# Editing a minibinder against a Cellulomonas transferase

The binder covered a surface of the target, a transferase from Cellulomonas, made up of a strand near the start of the chain and the neighbouring strands and loops. All structures and binding effects described here were computed, and none was measured experimentally.

Target sequence: MRACAVQIESVDGAVRRYRRHPNGGGLVEVTATVAESATVHESAYVESGSVLGDGTHVGPGCWIESGARIGTDVTVGQNAHLGSGSRIGDGARIGANARLGTSVVVAAGARVAIDARVADRGVVLDRRRARSSDFQTAA

Starting binder, 72 residues: RERERERLAGTEERKINVGNIIIPLKIEFYKNENDDRTITIRIKGSPSAVPKLSSSDISKYRHAIIQFVASL

Predicted starting complex, target first:
């Protein structure tokens, strides 16, 4: 595949421009900021203004909506849909086929289940860290 | 006309389904005369015949087009 630039023109003349990310070949809208070390699969795409941190891996078919902020070392499973403005903390794991609404917050290290649906403005905590409270009982 | 940048190398017509709506696409492939490894794809919706999509359908339309392009 040698197409490195894609321009999509609506019938009303509005234009969106994408370029393939060097690592993985996924389409990235030109205003997004995607770390070179991040992997974006060739069938995934990243919309306007989104930020993806170092080491993050975006699987096949993923759809990262505008303004998403994805930290470092995040794994996004195949066919996940991350809604506009969602914030995904470092080390989080997004399960395959998950659908996150707008402005969702996923805490660092948190895990979103396969097929999960997280409503707009929902919050997903790292259950391992919160539940353990880390032997506060020892105190 | 492109001078040293791009030349139209081909066109393709395709129909995609978004819900119950069939959307005709005109796809133009351009080669960069200075870089034979680069192809630019321009996708133009039909100037006629297709009813305007709702705002939710516009997102699905864009998604379908991008998935098609990713498969190229």
């Amino acid at each position: 595949m040698r197409a490195c630039a894609v321009q999509i023109e609506s019938v009303d003349g509005a234009v969106r421009r994408y370029r393939r990310h060097p690592n993985g070949g996924g389409l990235v809208e030109v205003t997004a900021t995607v770390a070179e070390s991040a992997t974006v699969h060739e069938s995934a795409y990243v919309e306007s203004g989104s930020v993806l941190g170092d080491g993050t891996h975006v699987g096949p078919g993923c759809w990262i909506e505008s303004g998403a902020r994805i930290g470092t070392d995040v794994t996004v499973g195949q066919n996940a849909h991350l809604g506009s403005g969602s914030r995904i903390g470092d080390g989080a794991r997004i399960g395959a086929n998950a659908r996150l609404g707008t402005s969702v917050v996923v805490a660092a290290g948190a895990r979103v289940a396969i097929d999960a649906r997280v409503a707009d403005r929902g919050v997903v905590l790292d259950r391992r860290r919160a539940r353990s409270s880390d032997f506060q009982t020892a105190a | 006309r492109e001078r040293e940048r791009e030349r139209l190398a081909g066109t393709e017509e395709r129909k995609i389904n978004v819900g119950n709506i069939i959307i005709p696409l005109k796809i133009e492939f351009y080669k960069n005369e200075n870089d034979d490894r680069t192809i630019t794809i321009r996708i133009k919706g039909s100037p006629s015949a297709v009813p305007k999509l709702s705002s939710s359908d516009i997102s699905k339309y864009r998604h379908a087009i991008i998935q098609f392009v990713a498969s190229l």

In the starting model, the binder's third strand paired with the target strand through backbone hydrogen bonds to A5, Q7 and E9. The binder's helix lay against target V6, I8, R16, Y18, Y45 and W63. Each step edited the running best and was compared with it.

## Step 1: R62Y

With R62Y, the binder likely ranked alongside the running best, which was kept. In the helix, R62 had formed a salt bridge with target E47 but lay near the like charge of target R16. Tyrosine packed against target I8, S10 and R16 and hydrogen-bonded to S10. The new contacts and relief from repulsion may have just offset the lost salt bridge.

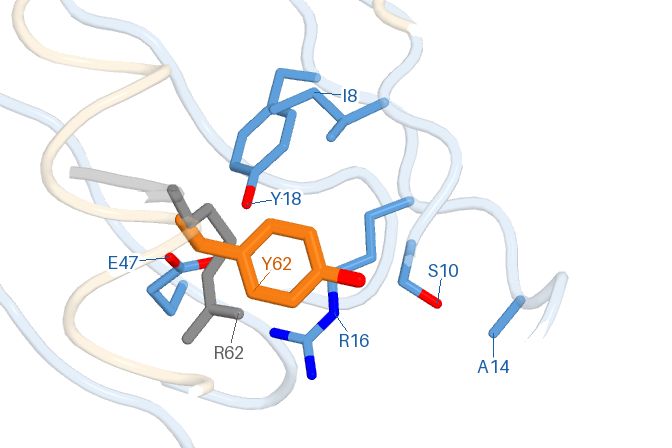
R62Y, with the old side chain in gray, the new one in orange and target residues including I8, S10, R16 and E47 in blue. In every panel, a dashed line is a polar contact in that particular model; a bond that most other predictions lack is treated as absent in the text.

## Step 2: R42Q+H63L

Following R42Q+H63L, the complex was predicted to be less stable, and the pair was dropped. Strand residue R42 had rested on target Q7, while helix residue H63 had packed against target Y45 and W63 and hydrogen-bonded to Y45. Leucine cannot make that bond, but the variant had no reliable pose, and neither edit could be singled out.

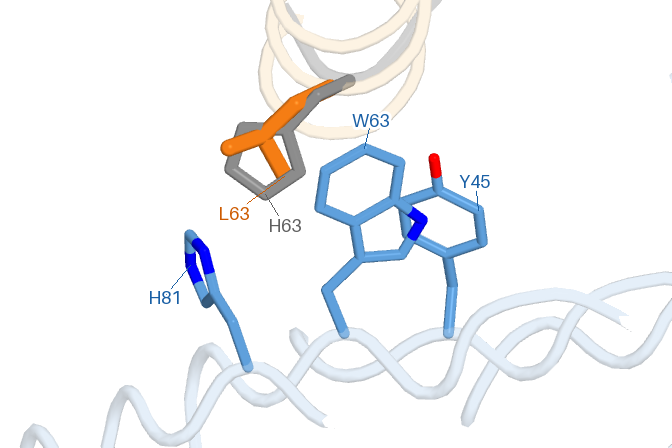
H63L beside target Y45, W63 and H81.

## Step 3: K60R

Against the running best, the K60R variant tied on predicted affinity and was not adopted. This helix lysine had no persistent target contact, and arginine only grazed target W63. Binder V50 gained packing on target V11 and binder S59 a hydrogen bond to target E65, without evident benefit.

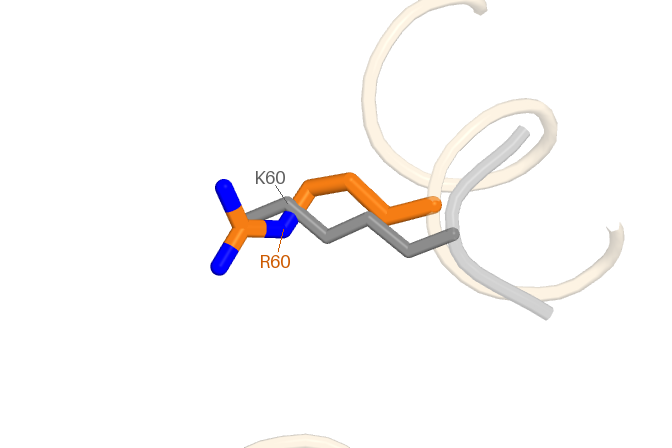
K60R, with no target residue near enough to be drawn.

## Step 4: S71E

S71E likely left the binder level with the running best, which stayed unchanged. Neither serine nor glutamate at this late helix position made steady contact with the target, so the added charge apparently had no partner.

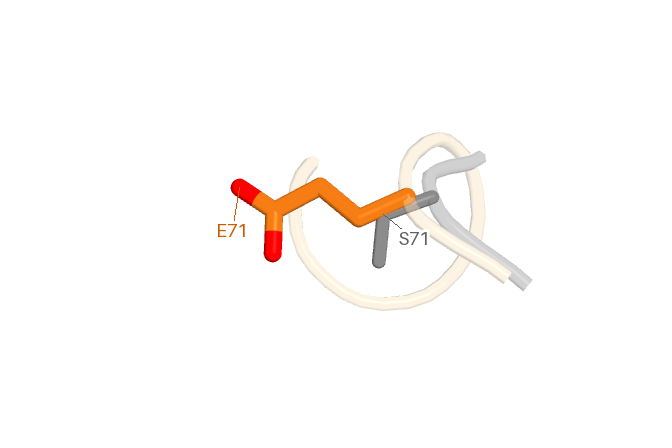
S71E, with no target residue within drawing range.

## Step 5: D36E

Following D36E, the modelled complex was more stable, and this variant became the running best. In the third strand, aspartate had made no lasting target contact, whereas the longer glutamate just reached target C4. Binder T38 and T40 gained packing on target A5 and Q7, respectively, and the hydrogen bonding of binder I43 to target E9 changed. The gain may have come more from the seating of the whole strand than from the light touch on C4.

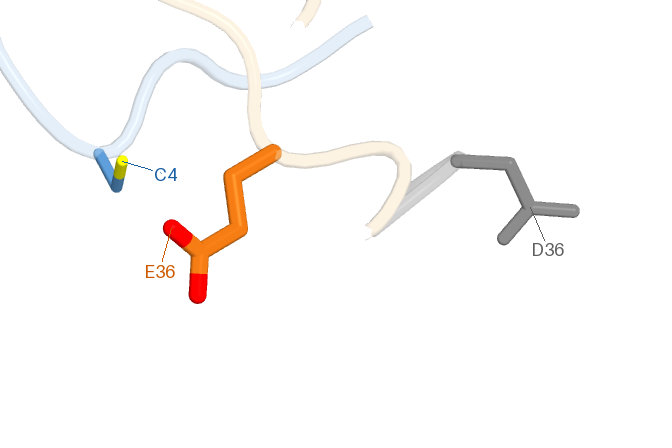
D36E near target C4, with the old binder laid onto the new pose.

## Step 6: V69F

The V69F variant lost to the running best on predicted affinity and was discarded. The helix valine had packed against the hydrophobic target residues V6 and L27. Phenylalanine is also hydrophobic, but no dependable pose emerged, leaving no contacts to explain the loss.

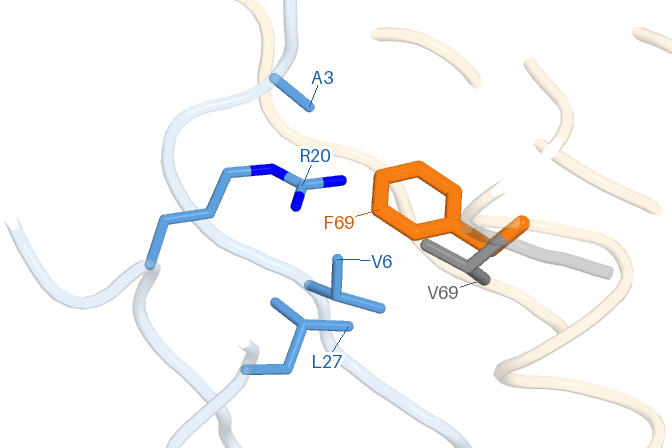
V69F among target A3, V6, R20 and L27.

## Step 7: T40D+A70L

With T40D+A70L, the binder likely ranked far above the running best, and both edits were carried forward. On the strand, T40 had packed against target Q7, which aspartate only brushed. On the helix, A70 had touched target S43, and leucine kept that contact while reaching target L27. Binder V50 gained packing on target V11, and binder R62 lost a salt bridge to target E65. Added hydrophobic burial was a plausible cause, but neither edit was tested alone.

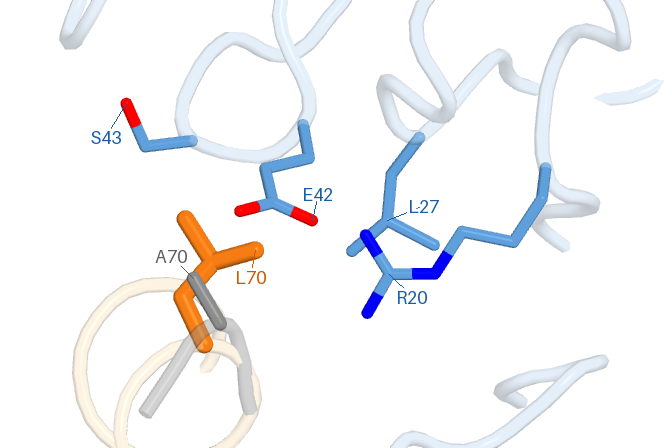
A70L with target R20, L27, E42 and S43.

## Step 8: I39M

Following I39M, the complex was computed to be much less stable, and the edit was rejected. Strand residue I39 had packed on target A3 and made backbone hydrogen bonds with target A5 and Q7. Methionine packed on target M1 and paired with R2 and C4 instead, while binder R37 lost its bonds to M1 and C4. The strand had slipped along its partner, suggesting that the compact, strand-favouring isoleucine helped to set the register.

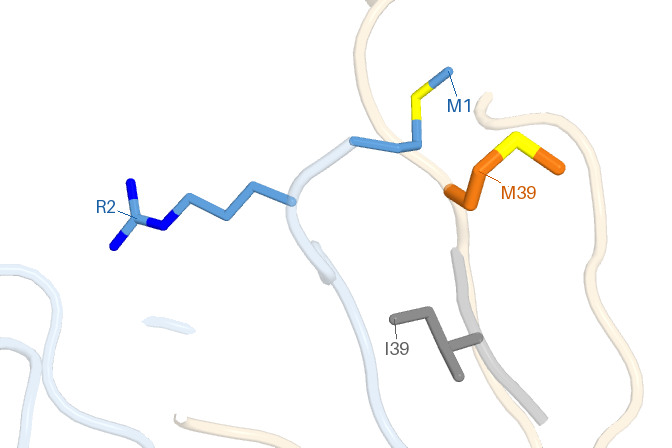
I39M near target M1 and R2, with the old binder superimposed on the new pose.

## Step 9: E36I+I43R

Against the running best, the E36I+I43R variant lost heavily on predicted affinity and was set aside. In the strand, E36 had packed on target C4, and I43 had packed on target V11 and hydrogen-bonded through its backbone to target E9. A charged arginine may have suited the nonpolar V11 poorly, but the pose was uncertain and the edits could not be separated.

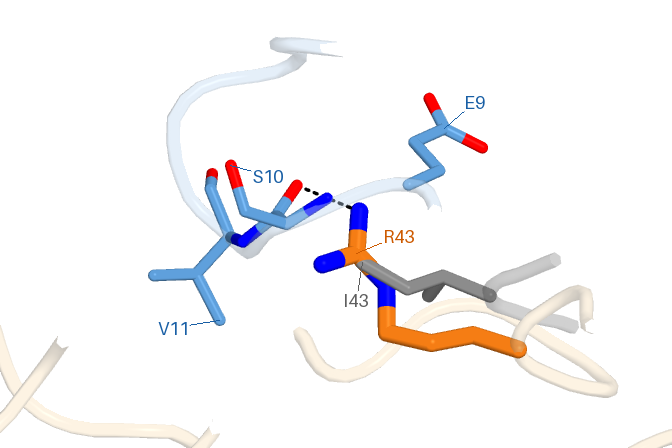
I43R beside target E9, S10 and V11.

## Step 10: V69Y

With V69Y, the binder likely ranked alongside the running best and did not replace it. Valine had packed on target V6 in this design, and tyrosine covered both V6 and L27. The pose shifted, with binder I43 gaining backbone pairing to target Q7 and E9 as binder R37 lost its bonds to target M1 and C4. Since this ring was tolerated, bulk alone could not account for the V69F result.

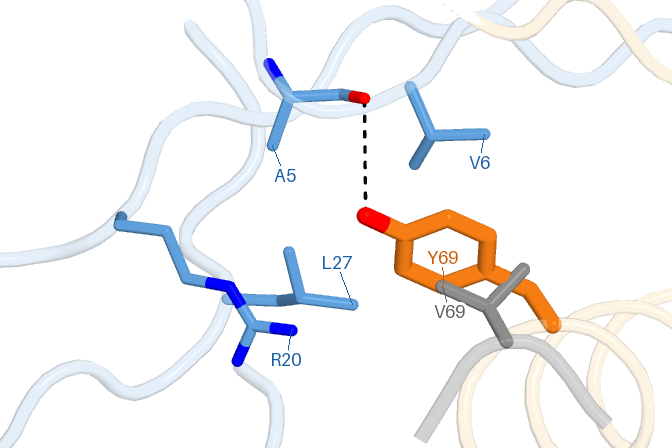
V69Y among target A5, V6, R20 and L27.

## Step 11: N32P

N32P made the modelled complex far less stable and was not retained. Position 32, in the binder's second strand, had no steady target contact before or after. Nevertheless, binder R37 lost its bonds to target M1 and C4, and binder I41 paired with target A5. Proline lacks a backbone amide hydrogen and may have disturbed the sheet that supported the binding strand.

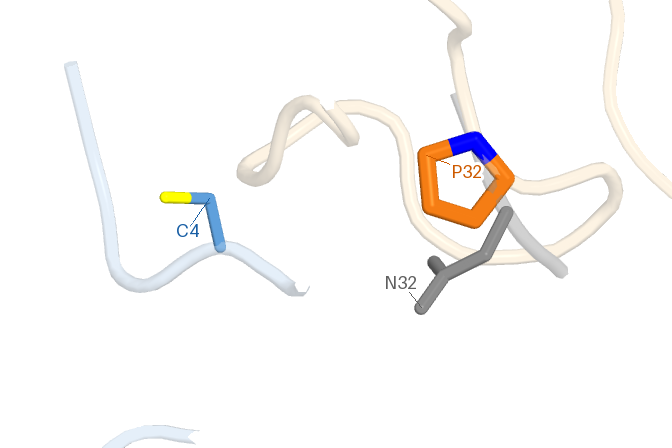
N32P with target C4.

## Step 12: R1T+H63F

The R1T+H63F variant lost on predicted affinity, so the running best stood. The binder's first residue made no steady target contact in either form. Phenylalanine at helix position 63 preserved the packing on target Y45 and W63 but not the hydrogen bond to Y45. Bonds from binder R37 to target M1 and binder S59 to target E65 also disappeared. The missing Y45 bond was a plausible cause, although R1T could have contributed.

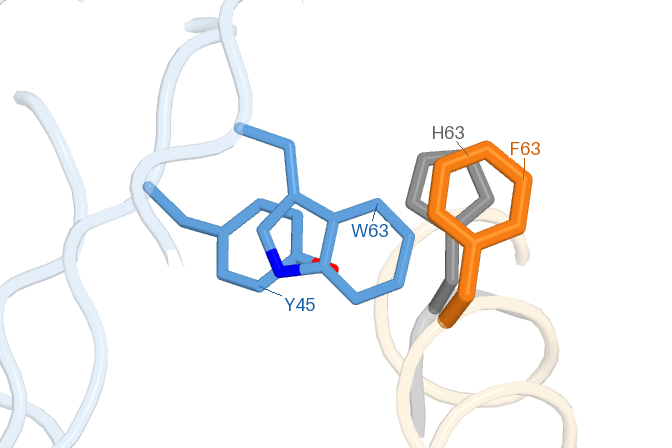
H63F against target Y45 and W63.

## Step 13: H63Y

With H63Y, the binder likely ranked far below the running best, and histidine was kept. Tyrosine still packed on target W63 but lost both the packing and the hydrogen bond with target Y45. Binder S59 also lost its bond to target E65. Together with the earlier variants at this position, this suggested a need for a small ring with a polar atom placed to meet Y45.

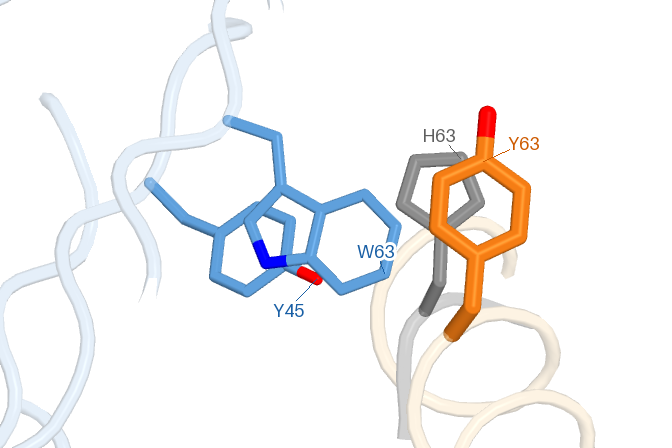
H63Y beside target Y45 and W63.

## Step 14: R62H

Following R62H, the complex was predicted to be more stable, and the variant became the running best. Histidine gave up the salt bridge to target E47, packed on target I8, S10 and R16, and hydrogen-bonded to S10. Being mostly neutral, it probably eased the repulsion from R16. Binder R37 and I41 also gained packing on target A3 and I8, respectively. Tyrosine had made the same contacts as histidine in an earlier design and only tied, so either the smaller ring or the intervening edits may have mattered.

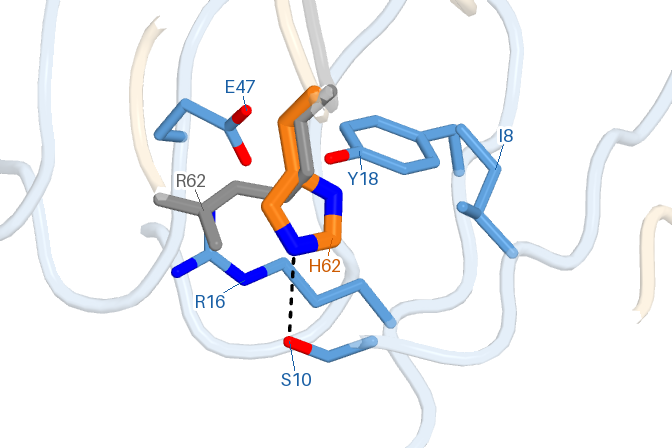
R62H with target I8, S10, R16, Y18 and E47.

## Step 15: T38E

Against the running best, the T38E variant lost by a wide margin on predicted affinity and was dropped. Threonine had packed on target A5, whereas glutamate lay on target C4 in a shifted pose. Binder I39 now paired with target R2 and C4, and binder R37 lost contact with target M1. The slip resembled that of I39M, again suggesting that a beta-branched side chain helped to hold the strand in place.

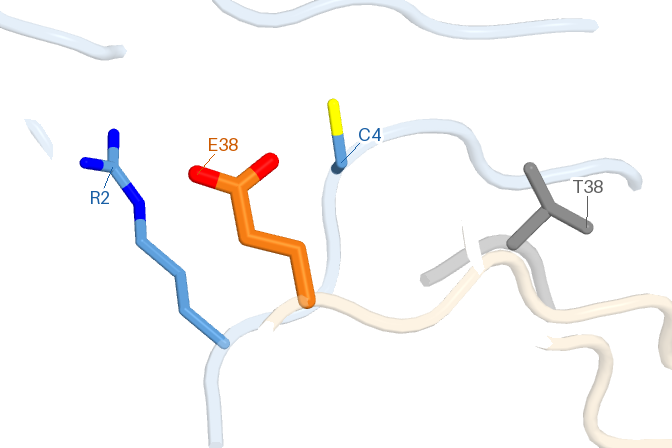
T38E near target R2 and C4, with the old binder laid onto the new pose.

## Step 16: I43P

With I43P, the binder likely ranked level with the running best, which was retained. Proline lost the backbone hydrogen bond to target E9 but kept the packing on V11 and extended it to E9 and S10. Elsewhere, binder I23 gained contact with target V11 while binder I58 lost it. At this end of the paired strand, nonpolar packing appeared able to compensate for the bond.

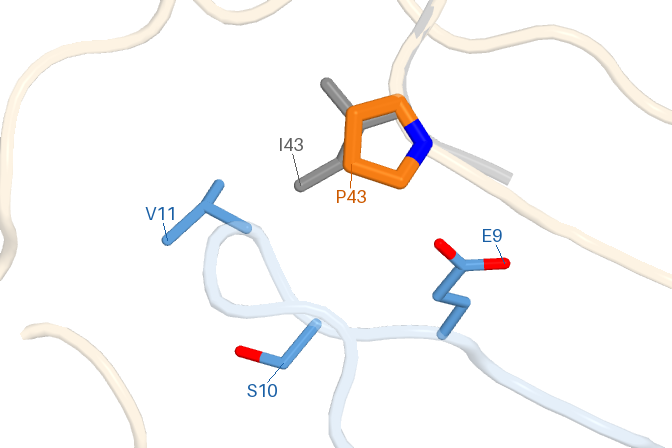
I43P against target E9, S10 and V11.

## Step 17: S59K

Following S59K, the computed complex was less stable, and the edit was not kept. The helix serine had hydrogen-bonded to target E65. Lysine packed against E65, formed a salt bridge with it and hydrogen-bonded to target S84. These apparently favourable contacts did not explain the loss, although restraining and desolvating a long charged side chain can be costly.

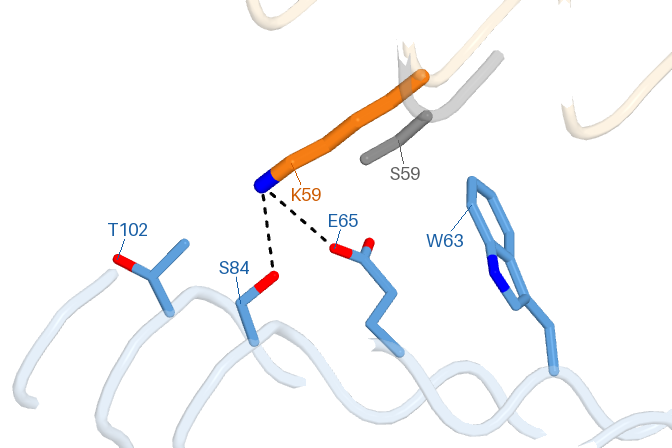
S59K with target W63, E65, S84 and T102.

## Step 18: I39W+L72I

The I39W+L72I variant fell far short of the running best on predicted affinity and was discarded. Tryptophan lost the backbone pairing of I39 with target A5 and Q7 and only skimmed target R2 through A5. At the binder's terminus, leucine had grazed target M1, and isoleucine grazed M1 and R2. The pose shifted, with binder I41 now pairing with target A5. Disruption by tryptophan would agree with the I39M result, though a role for L72I was not excluded.

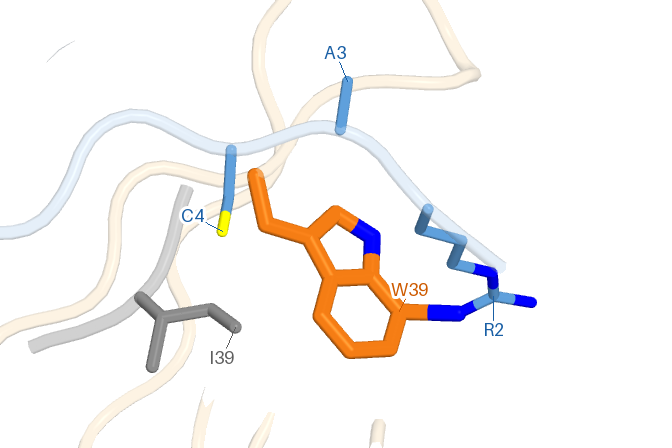
I39W near target R2, A3 and C4, with the old binder superimposed on the new pose.

## Step 19: I41S

With I41S, the binder likely ranked well below the running best, and the edit was rejected. Serine kept the strand's backbone bonds to target Q7 and E9 and still touched I8. Binder E36 and R37 lost their contacts with target C4 and M1, respectively, while binder H62 gained hydrogen bonds to target Y18 and E47. A small polar side chain probably buried I8 less well and supported the strand less firmly.

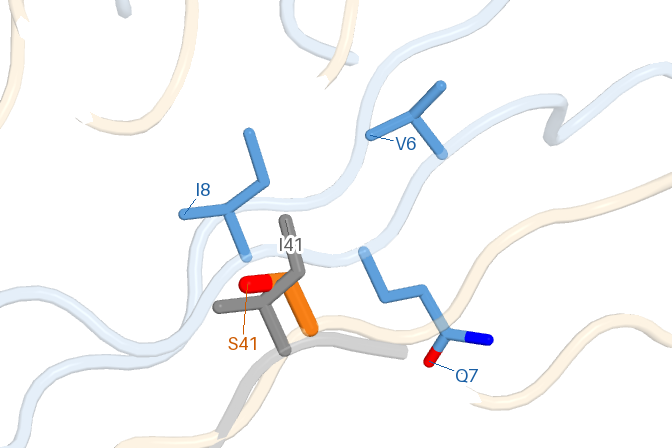
I41S beside target V6, Q7 and I8.

## The final design and what the target favoured

The best design overall carried D36E+T40D+R62H+A70L. It was predicted to bind far better than the starting design, with a confidently modelled interface.

Final binder sequence: RERERERLAGTEERKINVGNIIIPLKIEFYKNENDERTIDIRIKGSPSAVPKLSSSDISKYHHAIIQFVLSL

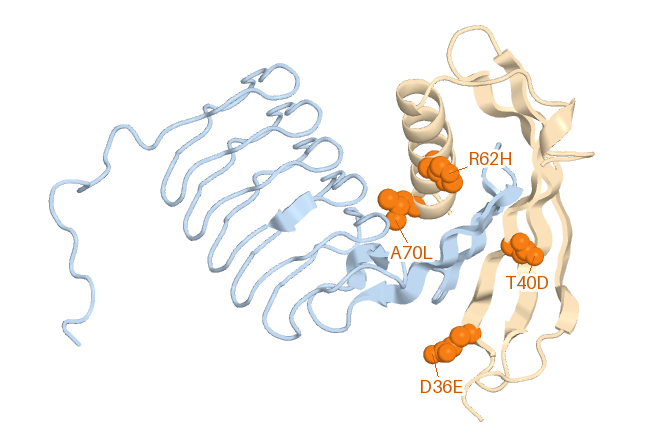
The whole final complex, with the target in pale blue, the binder in pale orange and the side chains that differ from the start as orange spheres.

The predictions favoured a binder strand paired with the target from C4 to E9, with binder R37 bonded to target M1 and C4. They preferred beta-branched threonine at binder position 38 and isoleucine at 39 and 41, along with glutamate over aspartate at 36. Nonpolar side chains at binder positions 43, 50, 53 and 58, together with Y61, covered target V11.

On the binder's helix, the models favoured histidine at 62 to meet target S10 and R16, histidine at 63 to bond with target Y45, and serine over lysine at 59 opposite target E65. Binder I65, I66 and V69 supplied hydrophobic packing over target V6, I8, Y18 and L27. Binder L70, beside target S43, was favoured in combination with D40.

The predictions argued against longer side chains at binder positions 38 and 39, a small polar residue at 41, proline at 32 and any replacement for H63 that gave up the bond to target Y45.